# Editing a helical minibinder against a Penicillium putative gamma-glutamylcyclotransferase

The starting design was an 80-residue, three-helix minibinder that rested mainly by its first two helices against a putative gamma-glutamylcyclotransferase from Penicillium. All structures and outcomes described here are a structural model's predictions, plausible but not verified by measurement.

Target sequence: MNRAQPGPMARKFIKANLEAPQKDQPPLDSLYSEVDWSYYPFQSQYYFFYGSLMDPATLARVLQLPEAPRLRPAKVIGYHTELWGPYPALLDGPPLHSVEGFACEILQKKHSDLLQAYETVAYCLKPCFIDLLDGVHGVETVEGATFIWDGDRTELRDGDFNLKHYLREQSLERLD

Starting binder sequence: EKIKIFLIQREFQKIQKFIKNGNFTPKEAKELIEIISTLIKILSSVTDEDLKEMKDDISKKLEKAKEYLEEYADDEEEFE

Predicted complex (target, then binder):
């Protein structure tokens, strides 16, 4: 076994030295509160999807298009997901944790409005960095946006979202 | 450009909190170095002169953190 881990004293020393220059750093929530997220003007950019909108048919229907725009395999780092009933909810997570999904360029404000209506008030659109996994030169990091859980955290449960299962349940519901 | 800087600050604060509060491995340190390197690259695209002071401050902090993590990853491989 290769135990490349430092001893407790070495970790404490490195940790203390890294922390010394950051005594006055503002909290994460403080940085977000300086930006008025309730007035986030539209811009053409990538949107990251990690739930039902990963399905091209669903995306096309929500956007009122004959076919979905190109969905590119993607991930976001620093987030994790929980479940709100059958739906995934994206939350802030550890810096090395990633959530896989798909990204799609949204070029018109009306499409962004339709996506926001589909997600409802339980989610809010927030900017994020998105790693596009199908780049010619490897992973490409772009600016974009995604839907972050903005509802009651007590309504969330641990679990994994399964797109195939979700789509099957939706089909049965419609036949009822 | 302000949103780009806030995103970089957000990611960096999470990294600092992770380092401060948790035990991490040399592998995790190398992964954090990659993330910090990406943030430095993105930050270099900021050209707004009104943001120069903030950009320079964040750049200094990112480089310092990268330097510390590089020492951590290298020293631990030799420390055994």
């Amino acid at each position: 076994m290769n135990r490349a881990q430092p001893g407790p004293m070495a970790r404490k020393f490195i940790k203390a030295n890294l922390e010394a220059p950051q005594k006055d750093q503002p909290p994460l929530d403080s940085l977000y509160s300086e930006v008025d997220w309730s007035y986030y003007p539209f811009q053409s950019q990538y949107y990251f999807f990690y739930g039902s909108l990963m399905d091209p048919a669903t995306l096309a229907r929500v956007l009122q298009l004959p076919e979905a725009p190109r969905l590119r395999p993607a991930k976001v780092i620093g987030y994790h997901t929980e479940l709100w009933g059958p739906y995934p909810a994206l939350l802030d997570g550890p810096p090395l944790h990633s959530v896989e999904g798909f990204a799609c360029e949204i070029l018109q404000k009306k499409h962004s409005d339709l996506l926001q209506a589909y997600e409802t008030v339980a989610y809010c659109l927030k900017p994020c960095f998105i790693d596009l996994l199908d780049g010619v030169h490897g992973v490409e990091t772009v600016e974009g946006a995604t839907f972050i859980w903005d509802g009651d955290r007590t309504e969330l449960r641990d679990g994994d979202f399964n797109l195939k299962h979700y789509l099957r349940e939706q089909s049965l519901e419609r036949l009822d | 450009e302000k949103i780009k800087i806030f995103l970089i600050q957000r990611e960096f604060q999470k990294i600092q909190k992770f380092i401060k509060n948790g035990n991490f491995t040399p592998k995790e340190a190398k992964e954090l170095i990659e993330i910090i390197s990406t943030l430095i690259k993105i930050l270099s695209s900021v050209t707004d002169e009104d943001l120069k002071e903030m950009k320079d401050d964040i750049s200094k902090k990112l480089e310092k953190a990268k330097e510390y993590l590089e020492e951590y990853a290298d020293d631990e491989e030799e420390f055994e």

Binder helix 1 lay across the target's Leu28, Leu31 and the strand from Pro127 to Phe129, with its Arg10 and Lys14 forming salt bridges to target Asp92. Helix 2 covered target Ile77, Leu96, Phe129 and Thr141, while helix 3 made little contact. Each variant was built on the incumbent, the best design up to that point, and compared with it. Residues below belong to the binder unless marked as the target's.

## Phe6Ile, Arg10Tyr and Tyr68Phe

In helix 1, Phe6 had packed on target Leu31, and Arg10 had touched target Leu28 and hydrogen-bonded to target Tyr79 besides making its salt bridge. Tyr68, in helix 3, had rested on target Leu18. Where all three were edited, predicted affinity climbed, and the variant became the incumbent.

The binder shifted, bringing Ile6 and Tyr10 against target Tyr32 and Phe68 against target Phe13. Tyr10 also touched target Asp29 and hydrogen-bonded to target Asp92. Tyrosine may have suited this spot by offering both a ring for packing and a hydroxyl for the carboxylate, though the edits were not separated.

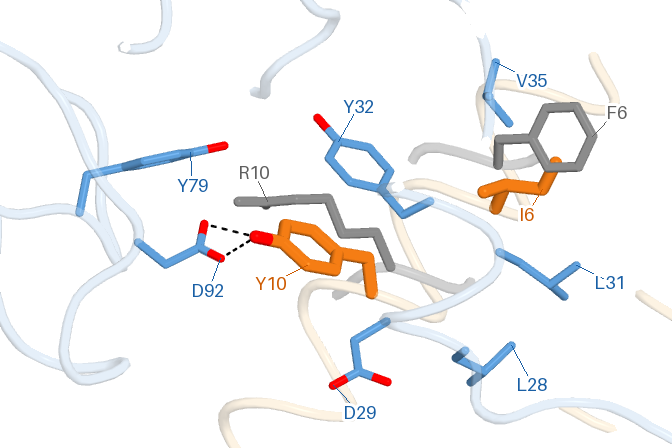
Arg10Tyr and Phe6Ile near target Leu31, Tyr32, Tyr79 and Asp92, with old side chains in gray, new ones in orange and target residues in blue. Only one of the repeated predictions is pictured each time, with dashes for its possible hydrogen bonds; the text counts only contacts that most of the models share.

## Lys20Ala

Lys20, in helix 1, had only grazed target Ile14. By the model's reckoning, the Lys20Ala variant bound about as well as the incumbent, which stayed. Ala20 packed on target Glu19, and Gln13 lost a hydrogen bond to the backbone of target Asp29. The long lysine had apparently contributed little.

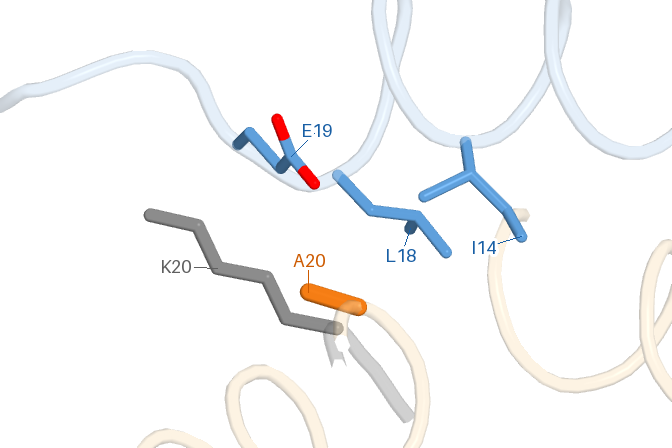
Lys20Ala beside target Ile14, Leu18 and Glu19.

## Glu67Lys

Glu67, in helix 3, had no lasting contact with the target. The Glu67Lys variant showed essentially unchanged predicted binding and was not kept. Lysine made no contact either, so the reversed charge probably lay too far away to matter.

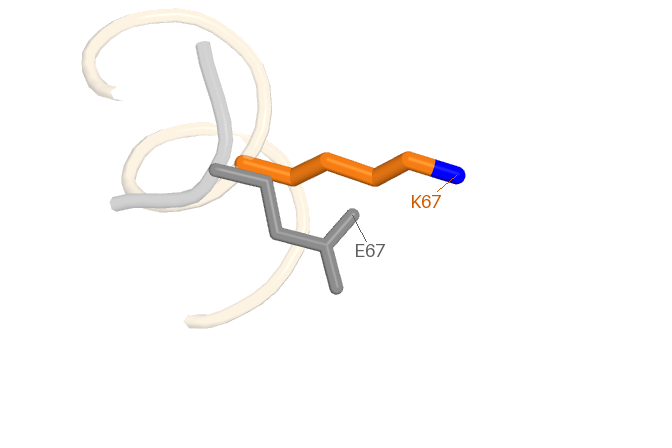
Glu67Lys, with no target residue near enough to draw.

## Phe68Leu

Phe68 had packed on target Phe13. The computed consequence of Phe68Leu for complex formation was negligible, and phenylalanine stayed. Leucine reached the same target ring, suggesting that this contact did not require an aromatic partner.

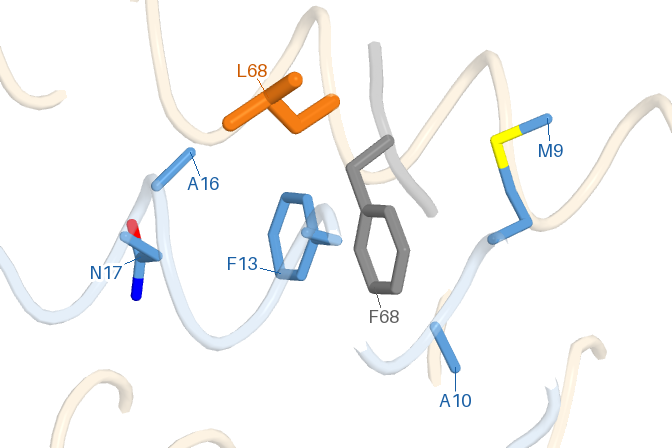
Phe68Leu near target Ala10, Phe13 and Asn17.

## Ser59His

Ser59, in helix 3, had made no steady target contact. With histidine there, modelled affinity was roughly preserved, and the incumbent stood. The larger side chain also found no partner, which likely explains the indifference.

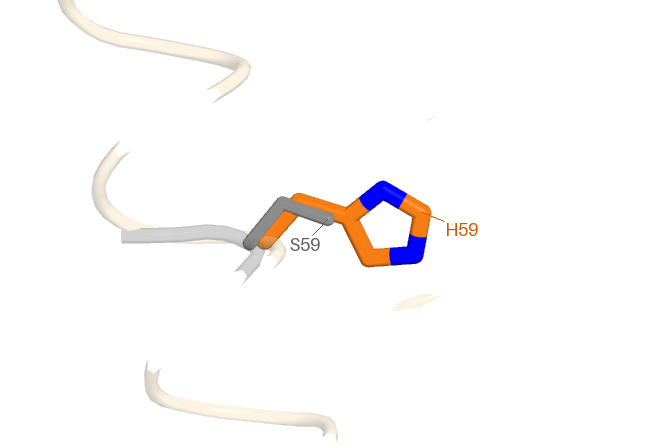
Ser59His, with no target residue within drawing range.

## Glu11Phe, Phe18Met and Leu39Met

Glu11 and, from helix 2, Leu39 had both packed on target Phe129, while Phe18 had covered target Pro95 and Leu96. The model judged this variant about as good a binder as the incumbent, and it was set aside.

Phe11 touched target Ile77 as well as Phe129, Met18 kept the old partners, and Met39 lost contact. Lys14 gained packing on target Pro95 and a hydrogen bond to the backbone of target Gly93. Gains and losses may have cancelled.

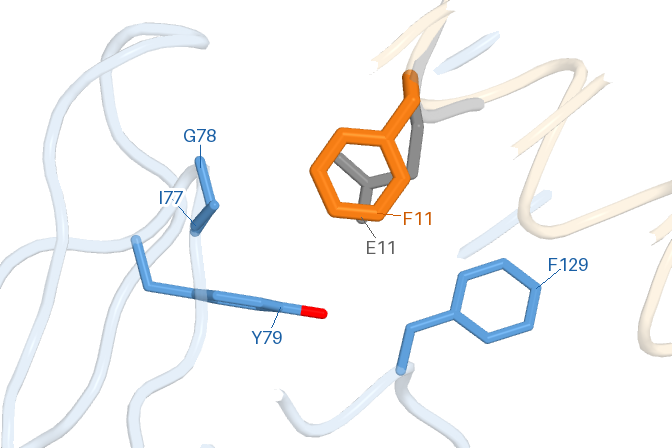
Glu11Phe among target Ile77, Tyr79 and Phe129.

## Gln9Ala and Ile58Tyr

Gln9 had packed on target Leu28, while Ile58, in helix 3, had no steady partner. The variant showed better predicted binding, and both edits were carried forward.

Ala9 still touched target Leu28, and Tyr58, Ile6 and Met54 now joined it, while Gln13 withdrew from that leucine. A small residue at 9 and a large ring at 58 plausibly let helices 1 and 3 enclose the hydrophobic side chain together, although neither edit was tested alone.

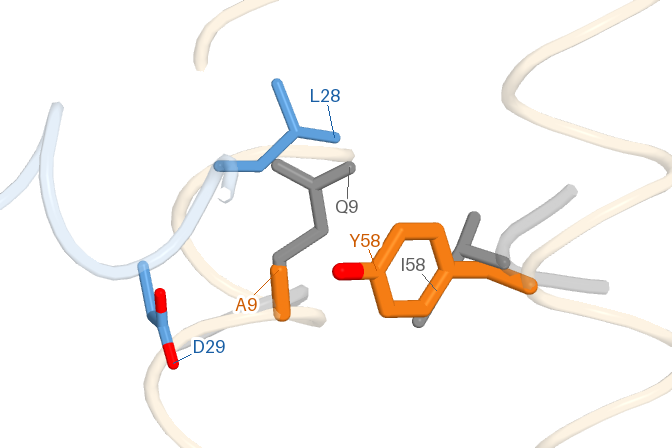
Gln9Ala and Ile58Tyr around target Leu28 and Asp29.

## Tyr10Lys, Ile15Val and Phe68Gln

Tyr10 had packed on target Tyr32 and hydrogen-bonded to target Asp92. Ile15 had brushed target Pro95, and Phe68 had lain on target Ala10 and Phe13. The predicted consequence for complex formation was a large loss, and the edits were dropped.

Lys10 formed a salt bridge with target Asp92 but left target Tyr32. Val15 changed little, and Gln68 kept only target Phe13. Ile3, Ala9 and Glu11 also lost packing. A charge pair may have been a poor substitute for the ring at 10, but the polar residue at 68 could have shared the blame.

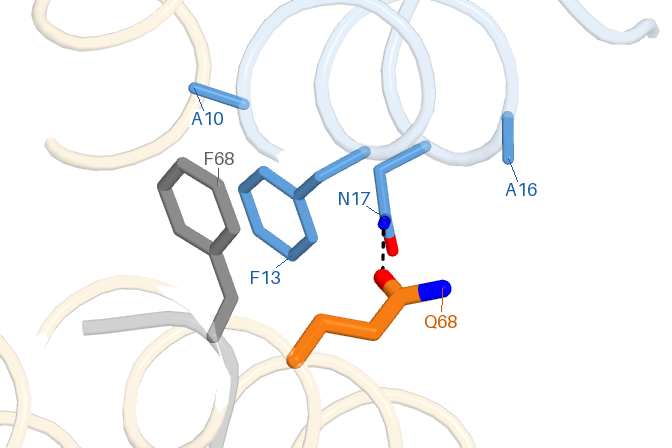
Phe68Gln near target Ala10, Phe13 and Asn17.

## Ile3Val, Gln13Leu and Lys14Gly

Ile3 had packed on target Trp37, Tyr40 and Pro127, and Gln13 had hydrogen-bonded to target Asp29. Lys14 had bonded to target Asp92 and the backbone of target Gly78. Where these edits were made, predicted affinity fell steeply, so the incumbent remained.

The binder moved. Val3 no longer reached target Tyr40, Leu13 traded its polar contact for packing on target Leu28, and Gly14 merely skimmed target Pro95. Removing the lysine's anchoring bonds was a likely cause, and glycine also tends to destabilize helices, but no edit was isolated.

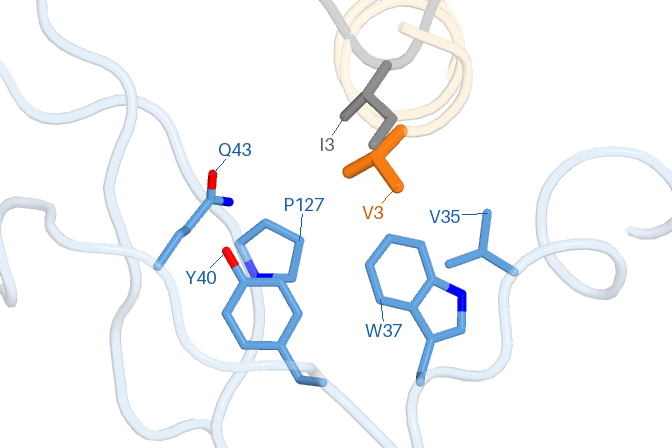
Ile3Val beside target Trp37, Tyr40 and Pro127.

## Glu11His

Glu11 had packed on target Phe129. By the model's reckoning, the Glu11His variant was a stronger binder, and it became the incumbent.

His11 touched both Tyr79 and Phe129 of the target. Tyr10 gained packing on target Tyr79 and Asp92, and Lys4 formed a salt bridge with target Glu143, while Gln13 and Glu31 gave up contacts. A compact, polar ring probably fitted these aromatics better than a carboxylate. Phenylalanine here had not reached target Tyr79 and had brought no net gain, though it came with other edits.

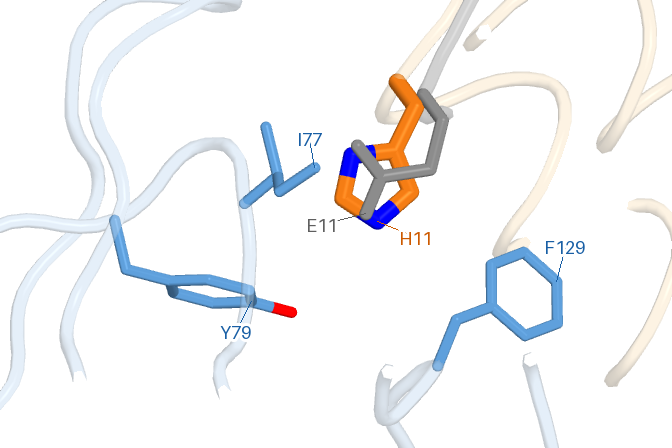
Glu11His among target Ile77, Tyr79 and Phe129.

## Asp57Tyr

Asp57, in helix 3, had just reached target Gln25. The Asp57Tyr variant showed about the same computed binding and was not retained. The ring only brushed target Ala20 and Gln22, presumably burying too little surface to help.

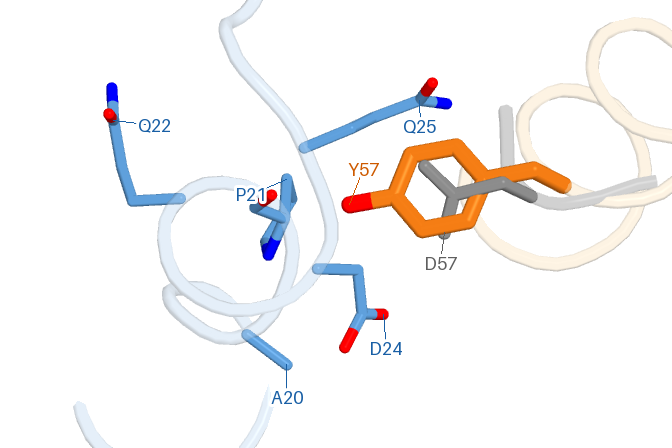
Asp57Tyr near target Ala20, Gln22 and Gln25.

## Lys2Glu and Tyr58Asn

Lys2 had lightly touched target Leu28, on which Tyr58 had packed. The modelled effect on complex formation was a loss, and neither edit was kept.

The binder shifted, leaving Glu2 grazing target Tyr40 and Asn58 without a partner. Met54 came off target Leu28, and Lys4 lost its salt bridge. Uncovering that leucine was a plausible cause, consistent with the earlier gain when Tyr58 arrived, though Lys2Glu may have contributed.

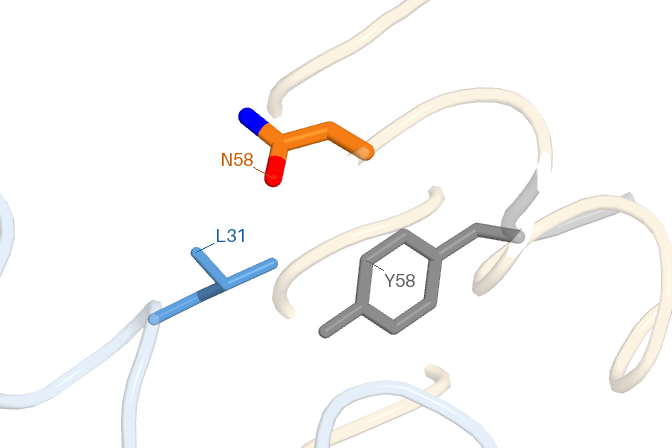
Tyr58Asn near target Leu31, with the old binder laid onto the new pose.

## Lys64Asn

Lys64, in helix 3, had no persistent target contact. With asparagine in its place, predicted affinity rose, and the variant became the incumbent. The binder shifted, but Asn64 made no steady contact and Lys4 lost its salt bridge to target Glu143. The contacts did not explain this gain.

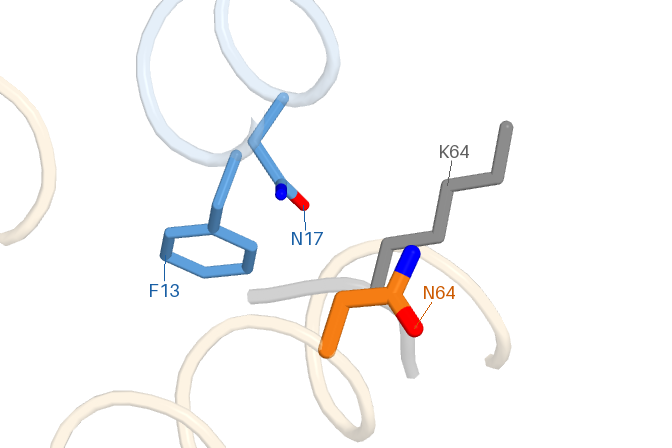
Lys64Asn near target Phe13 and Asn17.

## Glu53Asp

Glu53, in helix 3, had not engaged the target. The model rated the Glu53Asp variant level with the incumbent, which stayed. Aspartate kept the charge and likewise touched nothing on the target, so there was probably little to alter.

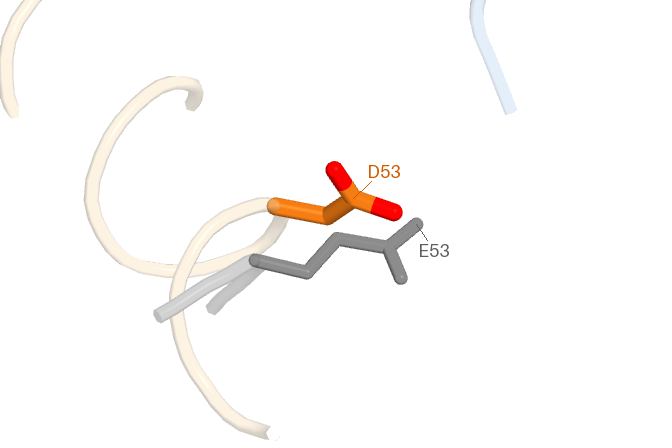
Glu53Asp, with no target residue close enough to show.

## Tyr10Phe, Leu39Ile and Asp75Met

Tyr10 had packed on target Tyr32, Tyr79 and Asp92, hydrogen-bonding to the aspartate. Leu39 had touched target Phe129, and Asp75 had no steady partner. The variant showed poorer predicted binding and was discarded.

Phe10 kept the packing but lacked the hydroxyl for the hydrogen bond. Ile39 lost target Phe129, and Met75 made no contact. The missing hydroxyl seemed the likelier cause, since Met39 had lost the same contact in a neutral variant, but both comparisons involved several edits.

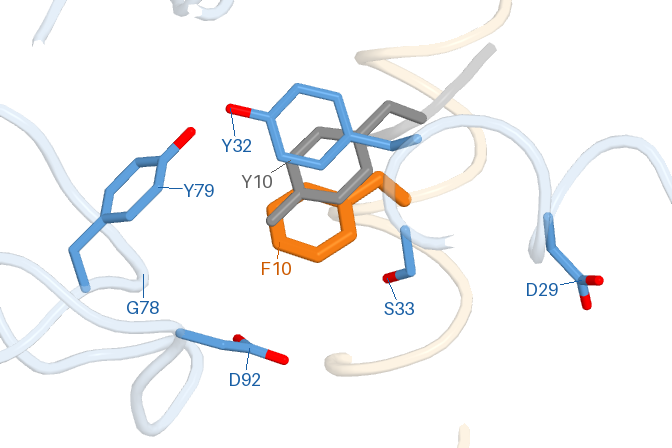
Tyr10Phe among target Tyr32, Tyr79 and Asp92.

## Lys61Ile

Lys61, in helix 3, had made no stable target contact. Where Lys61Ile was made, computed affinity slipped, and lysine was retained. Ile61 found no partner, and Asn23 gained packing on target Arg3, neither of which accounted for the decline.

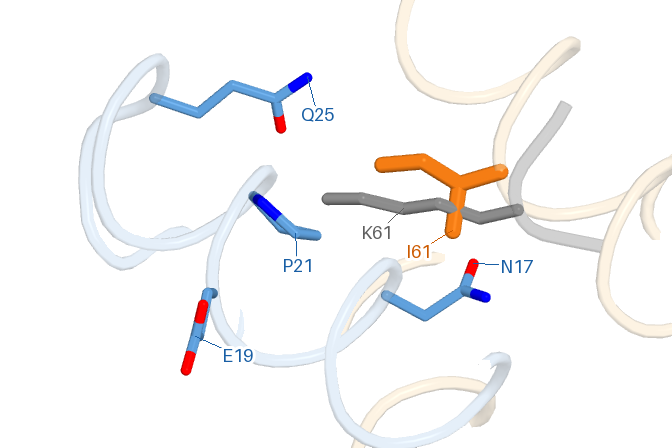
Lys61Ile near target Asn17, Glu19, Pro21 and Gln25.

## The resulting design

The best design was the Lys64Asn variant, which also carried Phe6Ile, Gln9Ala, Arg10Tyr, Glu11His, Ile58Tyr and Tyr68Phe. It was predicted to bind far better than the starting design, through a confidently modelled interface.

Final binder sequence: EKIKIILIAYHFQKIQKFIKNGNFTPKEAKELIEIISTLIKILSSVTDEDLKEMKDDYSKKLENAKEFLEEYADDEEEFE

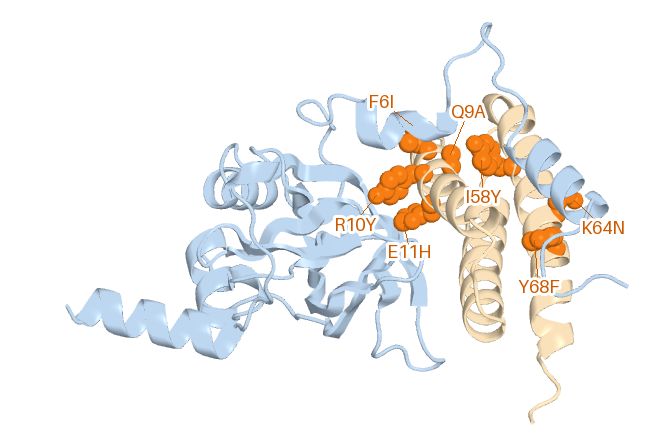
The whole final complex, with the target in pale blue, the binder in pale orange and side chains that differ from the start as orange spheres.

## What this target wants from a binder

The predictions favored an interface centred on helix 1. Tyrosine at 10 packed against target Tyr32 and Tyr79 while hydrogen-bonding to target Asp92. Lysine at 14 bound the same aspartate and the backbone of target Gly78 and Gly93, and histidine at 11 met target Tyr79 and Phe129. Of these, only the histidine's benefit was isolated.

Around that centre, the favored designs used hydrophobic packing. Ala9, Met54 and Tyr58 surrounded target Leu28, Ile6 met target Leu31 and Tyr32, and Ile3 reached target Trp37, Tyr40 and Pro127. Leu7, Ile8, Leu39 and Ile42 covered target Phe129, while Phe18 and Leu32 lay on target Leu96.

The predictions disfavored variants that removed the ring or hydroxyl at 10, the lysine at 14 or the ring at 58, always alongside other edits. The substitutions tried at 20, 53, 57, 59 and 67 made little difference. Positions without contacts were not always neutral, however: the model preferred asparagine to lysine at 64, and lysine to isoleucine at 61.